# Designing a minibinder for the molybdopterin synthase sulfur carrier subunit

The binder covers a patch of strands, loops and a short stretch of helix on the bacterial molybdopterin synthase sulfur carrier subunit. Nonpolar and charged side chains share this surface, which the 72-residue minibinder meets with its second and third helices.

Target sequence: MKLHVQLFAVAKERLGTSQVAVELPEGASLGQLRAALAEFYPPLREVLRHARLAVNNEYAAESTPLAAGAEVAIIPPVSGG

Starting binder: QNVAEAWSELLENPEGRRLAEETLEDFKEVRREGKSPFIKILVRVFREIFRNYGVDVSGVSDEELENFLASL

Here is the predicted structure of the unmutated complex.
Amino acid sequence: MKLHVQLFAVAKERLGTSQVAVELPEGASLGQLRAALAEFYPPLREVLRHARLAVNNEYAAESTPLAAGAEVAIIPPVSGG
Amino acid sequence: QNVAEAWSELLENPEGRRLAEETLEDFKEVRREGKSPFIKILVRVFREIFRNYGVDVSGVSDEELENFLASL
């Protein structure tokens, strides 16, 4: 399945685009998506160490299975809070 | 305090201003492109920014905050 990932703030700056695509097996987890993003888009690696991922307007756990058409975003941290 | 006053207070801090303006640009892009799944998460990000810089917006509803940001 092909997923489109929305980029904001420093993630968008690091790649020079607001969206990227990643191909994953059907039923892949959010954690697998995070790993694939770091592998295929090296400028995101540091951002991904601390960013949260949102799925369909909600923060989600790393174990969350992804479906085709899921709306995924990288949310860089504002603070440690 | 009202949201406009809170916004002005946030912008007095140079780093808070940079982060607020950067996030506002993202918010406007999402709205312009009709990407409603990301509006709610960005409103939450703004609340986190306000809190990080000590600006109280607990009395401002999500709808009120969204409408204010859209007006900028």

Every verdict on binding comes from a predicted interface, so structures and outcomes alike are computed, not measured. Each trial mutates the current lead, the best design so far.

## The edges of the site and the strand face

Problem 1. Which way does predicted affinity move with E29R?

Solution. It stays about level. In helix 2, the binder's Glu29 forms a salt bridge with target Lys12. Arginine instead hydrogen-bonds to the target's Gln6 and Leu7 backbone and rests against its Phe8 and Ser18. Binder Lys35 and Phe38 lose their contacts with target Gln6 and Phe8, respectively, which may cancel the gains. The lead is unchanged.

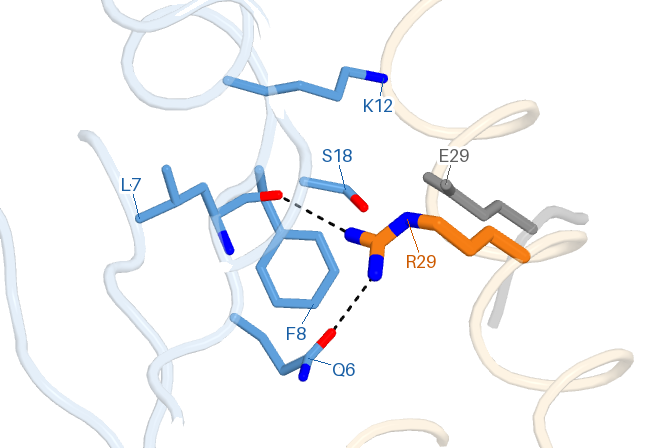
E29R near target Gln6, Phe8 and Lys12, with the old side chain gray, the new one orange and target residues blue. Only one of the repeated predictions is pictured each time, with dashes for its possible hydrogen bonds; a bond that most other predictions lack is treated as absent in the text.

Problem 2. The budget covers only variants expected to bind better. Does I41S/I49L qualify?

Solution. It doesn't; predicted binding falls sharply. In helix 3, binder Ile41 lies against target Ala54, Tyr59 and Ile75, while binder Ile49 meets target Val78. The variant cannot be placed reliably. Small, polar serine probably covers the nonpolar patch poorly, though either mutation could be responsible.

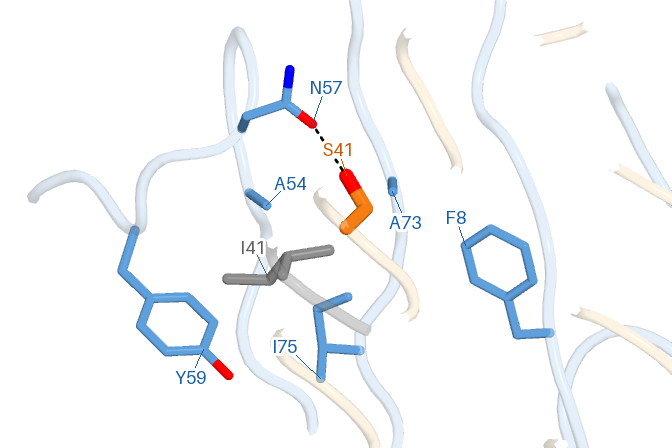
I41S beside target Ala54, Tyr59 and Ile75.

Problem 3. If E48F were built, would it outbind the current lead?

Solution. Probably not; it is predicted to fall far short. Binder Glu48, in helix 3, only grazes target Tyr59 and Val78. With phenylalanine, no dependable complex emerges, and those faint contacts do not explain the loss.

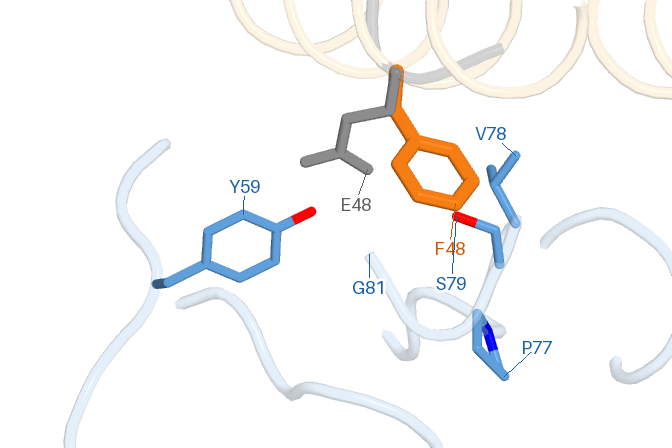
E48F laid onto the earlier design's pose, near target Tyr59 and Val78.

Problem 4. Is N52S harmful or helpful to the modelled complex?

Solution. Neither; it is roughly neutral. Binder Asn52, further along helix 3, brushes target Val78 and Ser79. Serine also skims target Gly80 and Gly81, apparently too lightly to matter.

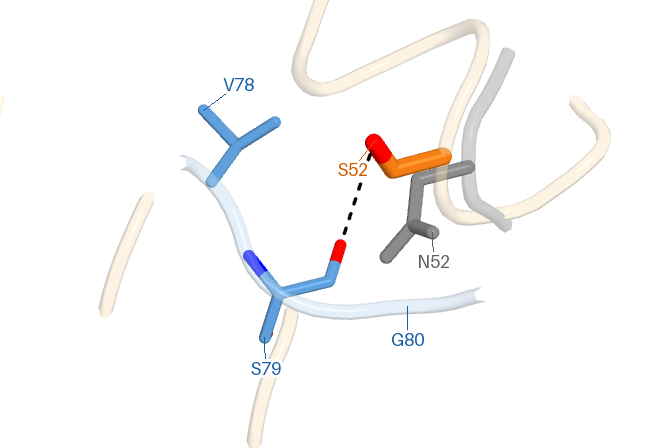
N52S beside target Val78, Ser79 and Gly80.

Problem 5. What does E22Y do to predicted affinity?

Solution. Nothing meaningful. Binder Glu22, in helix 2, sits against target Ala9, close to the like charge of target Glu13. Tyrosine keeps the alanine contact and both touches and hydrogen-bonds to that glutamate. The chemistry looks more suitable, so the contacts leave the flat result unexplained.

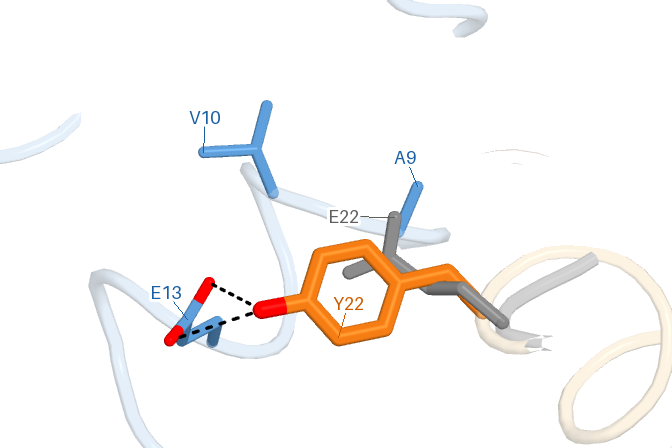
E22Y with target Ala9, Val10 and Glu13.

Problem 6. Should N52F count as a gain-of-binding variant?

Solution. No, predicted binding is about the same. Where the binder's asparagine only brushes target Val78 and Ser79, phenylalanine settles against them, and binder Leu19 also meets that valine. Added bulk here seems to earn little, and the starting design still leads.

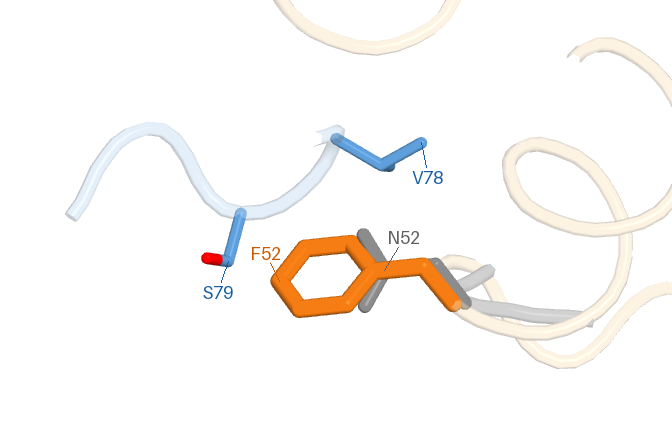
N52F next to target Val78 and Ser79.

## Around the target's Asn57 loop and Gln6 strand

Problem 7. In which direction does P37S/K40P move computed affinity?

Solution. Upward, and both mutations enter the current lead. Early in helix 3, binder Ser37 hydrogen-bonds to target Glu71, which the old proline simply rests against, and retains a backbone bond to target Asn57. Binder Pro40 touches that asparagine but loses lysine's backbone bond to it. Binder Ile41 gains packing against the same asparagine, while binder Phe38 leaves target Val72. Serine and proline both suit the start of a helix, which may help, but neither can be credited alone.

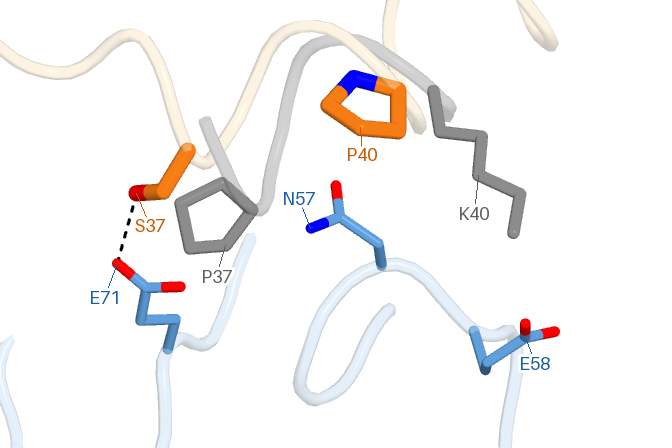
P37S/K40P with target Asn57, Glu58 and Glu71.

Problem 8. With funds only for predicted improvements, does K35Q/L42F make the cut?

Solution. It doesn't; modelled binding drops steeply. In helix 3 of the lead, Lys35 hydrogen-bonds to target Gln6 and Leu42 leans on target Phe8. The variant has no trustworthy placement. A larger ring might crowd the interface, but its effect cannot be separated from the loss of lysine.

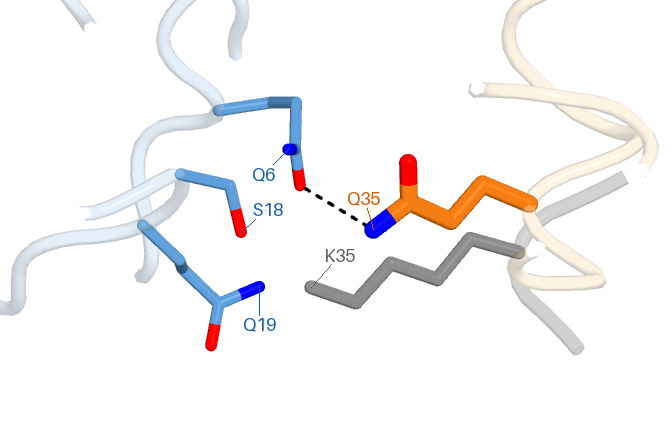
K35Q near target Gln6, Ser18 and Gln19.

Problem 9. Once built, would P40Q/R44Y bind better than the current lead?

Solution. Probably not; it is expected to fall short. Replacing proline, binder Gln40 stays against target Asn57 and restores a backbone bond to it. One turn along, binder Arg44 forms a salt bridge with target Glu58 and lies on target Tyr59, whereas its replacement hardly reaches that ring. Losing arginine's contacts is a plausible cost, though removing proline may also matter.

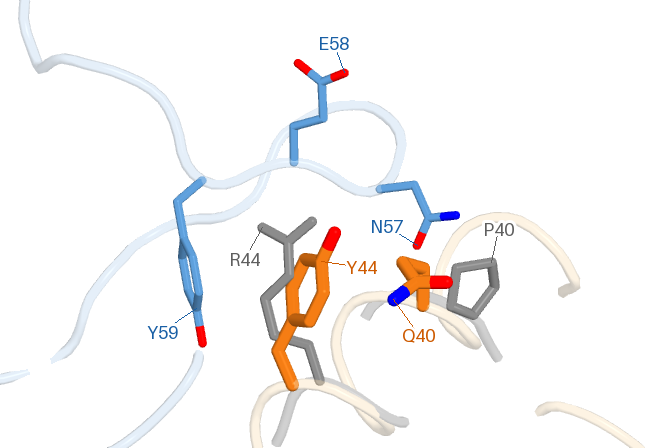
P40Q/R44Y beside target Asn57, Glu58 and Tyr59.

## The target's helix and the polar rim

Problem 10. Does E22M help or harm the predicted complex?

Solution. It helps, and Met22 joins the current lead. Methionine keeps glutamate's contact with target Ala9, adds target Val10 and removes the negative charge near target Glu13. Binder Asn52 also gains a hydrogen bond to the target's Val78 backbone. Tyrosine removes the same charge without benefit, so the fit of a flexible, nonpolar chain is a likelier explanation than charge relief alone.

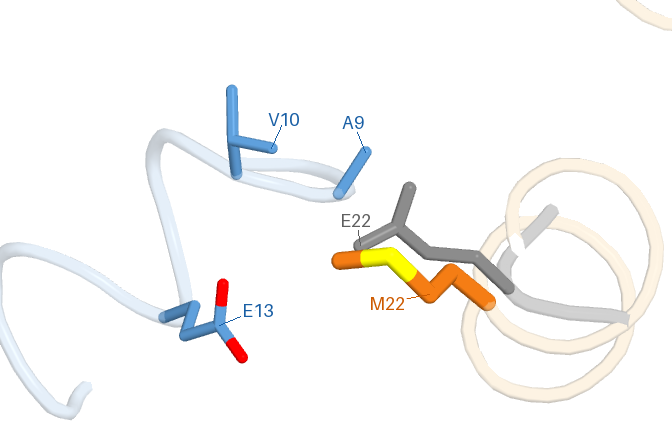
E22M with target Ala9, Val10 and Glu13.

Problem 11. What does R18Y/K35Y do to modelled affinity?

Solution. It lowers it. Binder Arg18, in helix 2, has no lasting target contact, whereas tyrosine there hydrogen-bonds to target Glu13. Binder Glu29 also gains a bond to target Ser18. However, binder Tyr35 merely skims target Gln6 and Gln19, giving up lysine's hydrogen bond. That loss may outweigh the gains, although neither mutation is tested alone.

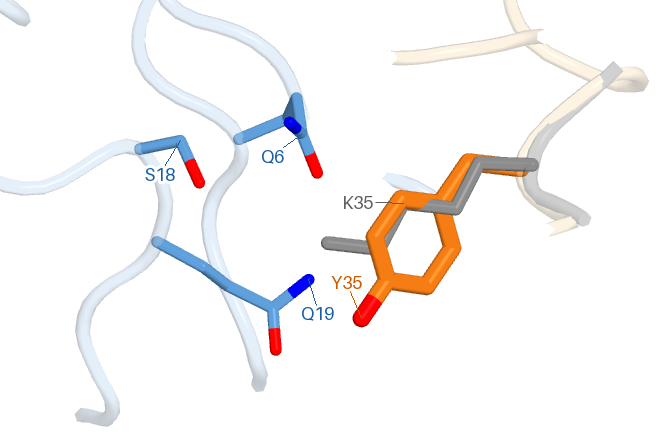
K35Y near target Gln6, Ser18 and Gln19.

Problem 12. Is L19K/S37G a gain-of-binding variant?

Solution. No, the prediction is neutral, and neither mutation is kept. In helix 2, binder Lys19 touches target Val78 as leucine does, perhaps through its hydrocarbon stem. Binder Gly37 retains the backbone bond to target Asn57 but lacks serine's bond to target Glu71, and binder Asn52 loses its bond to target Val78. Both lost bonds appear dispensable in this combination.

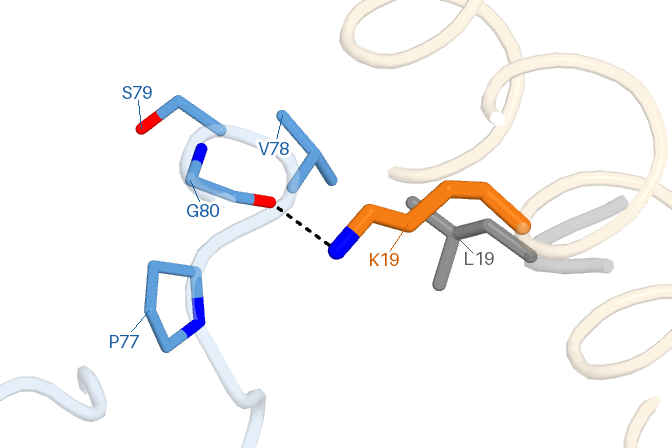
L19K beside target Pro77, Val78 and Ser79.

## The nonpolar surface from Phe8 to Val78 on the target

Problem 13. Which way does F38K shift predicted affinity?

Solution. Far downward. Binder Phe38, in helix 3, nestles among target Gln6, Phe8, Glu71 and Ala73. With lysine, the binding arrangement becomes uncertain. A slender, charged chain probably cannot replace the ring's broad nonpolar surface, even with a glutamate nearby.

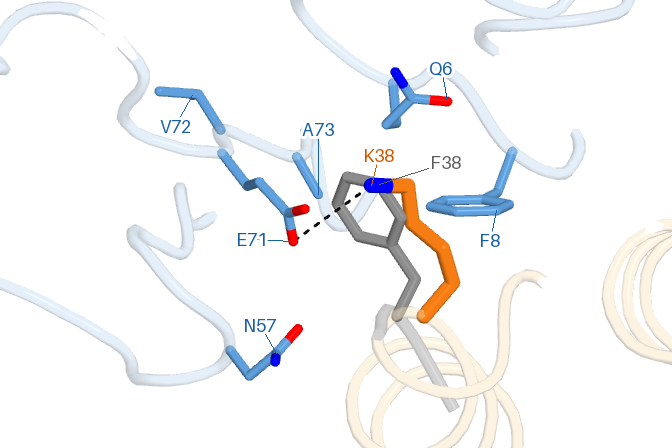
F38K among target Gln6, Phe8, Glu71 and Ala73.

Problem 14. Does T23W qualify for a budget reserved for predicted gains?

Solution. It qualifies; computed binding rises, and Trp23 enters the current lead. Binder Thr23, in helix 2, makes no consistent contact with the target. Tryptophan reaches target Phe8, Ala9, Ile75, Pro76 and Val78. Its large ring system likely fills unused space over nonpolar surface, more than repaying the contact that binder Met22 loses with target Val10.

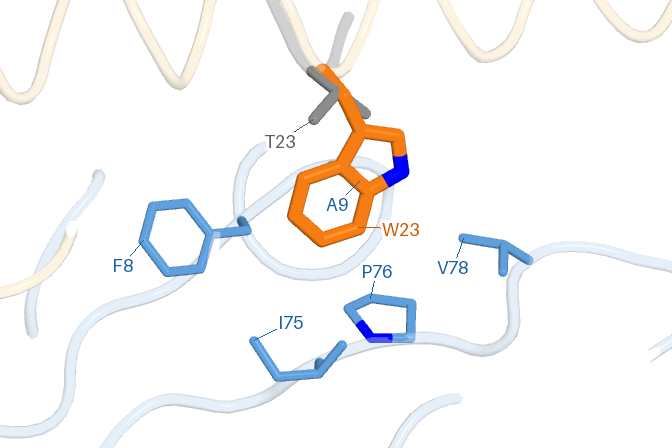
T23W with target Phe8, Ala9, Ile75, Pro76 and Val78.

Problem 15. Assuming L42P were made, would it beat the current lead at binding?

Solution. Probably not; it is predicted to trail badly. Proline keeps leucine's contact with target Phe8, and binder Ile41 gains one, but binder Phe38 loses its own. Binder Trp23 also parts from target Pro76 and Val78. Proline lacks the backbone hydrogen that helical bonding needs, so it may distort helix 3 and unsettle nearby packing.

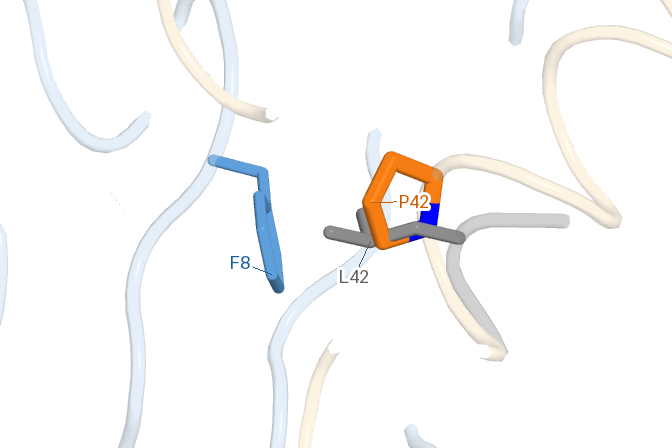
L42P beside target Phe8.

Problem 16. Is E48S/I49P helpful or harmful to the modelled complex?

Solution. Very harmful. In this lead, binder Glu48 forms a salt bridge with target Arg52, which serine trades for contact with target Val78. Binder Pro49 meets that valine as isoleucine does. Binder Trp23, Ile41 and Arg44 lose packing against target Ile75, Asn57 and Tyr59, respectively. The missing charge pair, a proline-bent helix or both could be responsible.

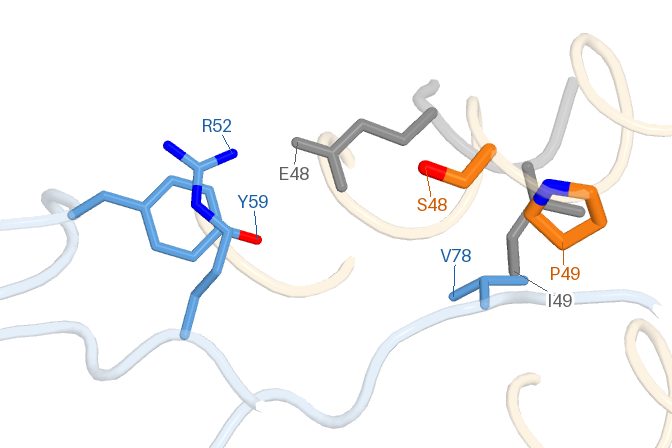
E48S/I49P near target Arg52, Tyr59 and Val78.

## The whole interface

The best design comes from trial 14 and carries E22M/T23W/P37S/K40P. It is predicted to bind far better than the start, with a confidently modelled interface.

Final binder: QNVAEAWSELLENPEGRRLAEMWLEDFKEVRREGKSSFIPILVRVFREIFRNYGVDVSGVSDEELENFLASL

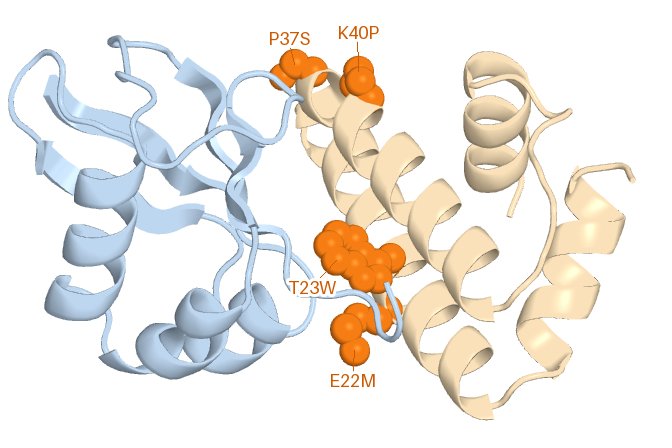
The final complex, with the target pale blue, the binder pale orange and side chains that differ from the start as orange spheres.

The predictions favor broad nonpolar coverage of the target's Phe8, Ala9, Ile75 and Val78 and the adjoining strands. On the binder, that means large aromatics at Trp23 and Phe38, a flexible nonpolar chain at Met22, and aliphatic side chains at Val30, Ile41, Leu42, Val45 and Ile49.

Around this core, the favored design offers polar partners. Binder Asp26 and Glu29 pair with target Lys12, binder Arg44 with target Glu58, binder Glu48 with target Arg52, and binder Lys35 with target Gln6. The binder's Ser37 and Pro40 are favored together beside target Asn57, while its positions 29 and 52 tolerate the substitutions tried.

The predictions argue against lysine at binder position 38, phenylalanine at 48 and proline within the body of helix 3. Paired mutations also suggest caution about making Ile41 small and polar, enlarging Leu42, or replacing Lys35 or Arg44. Extra hydrogen bonds at the rim bring no dependable predicted gain, whereas both single mutations that improve the lead place nonpolar side chains near target Ala9.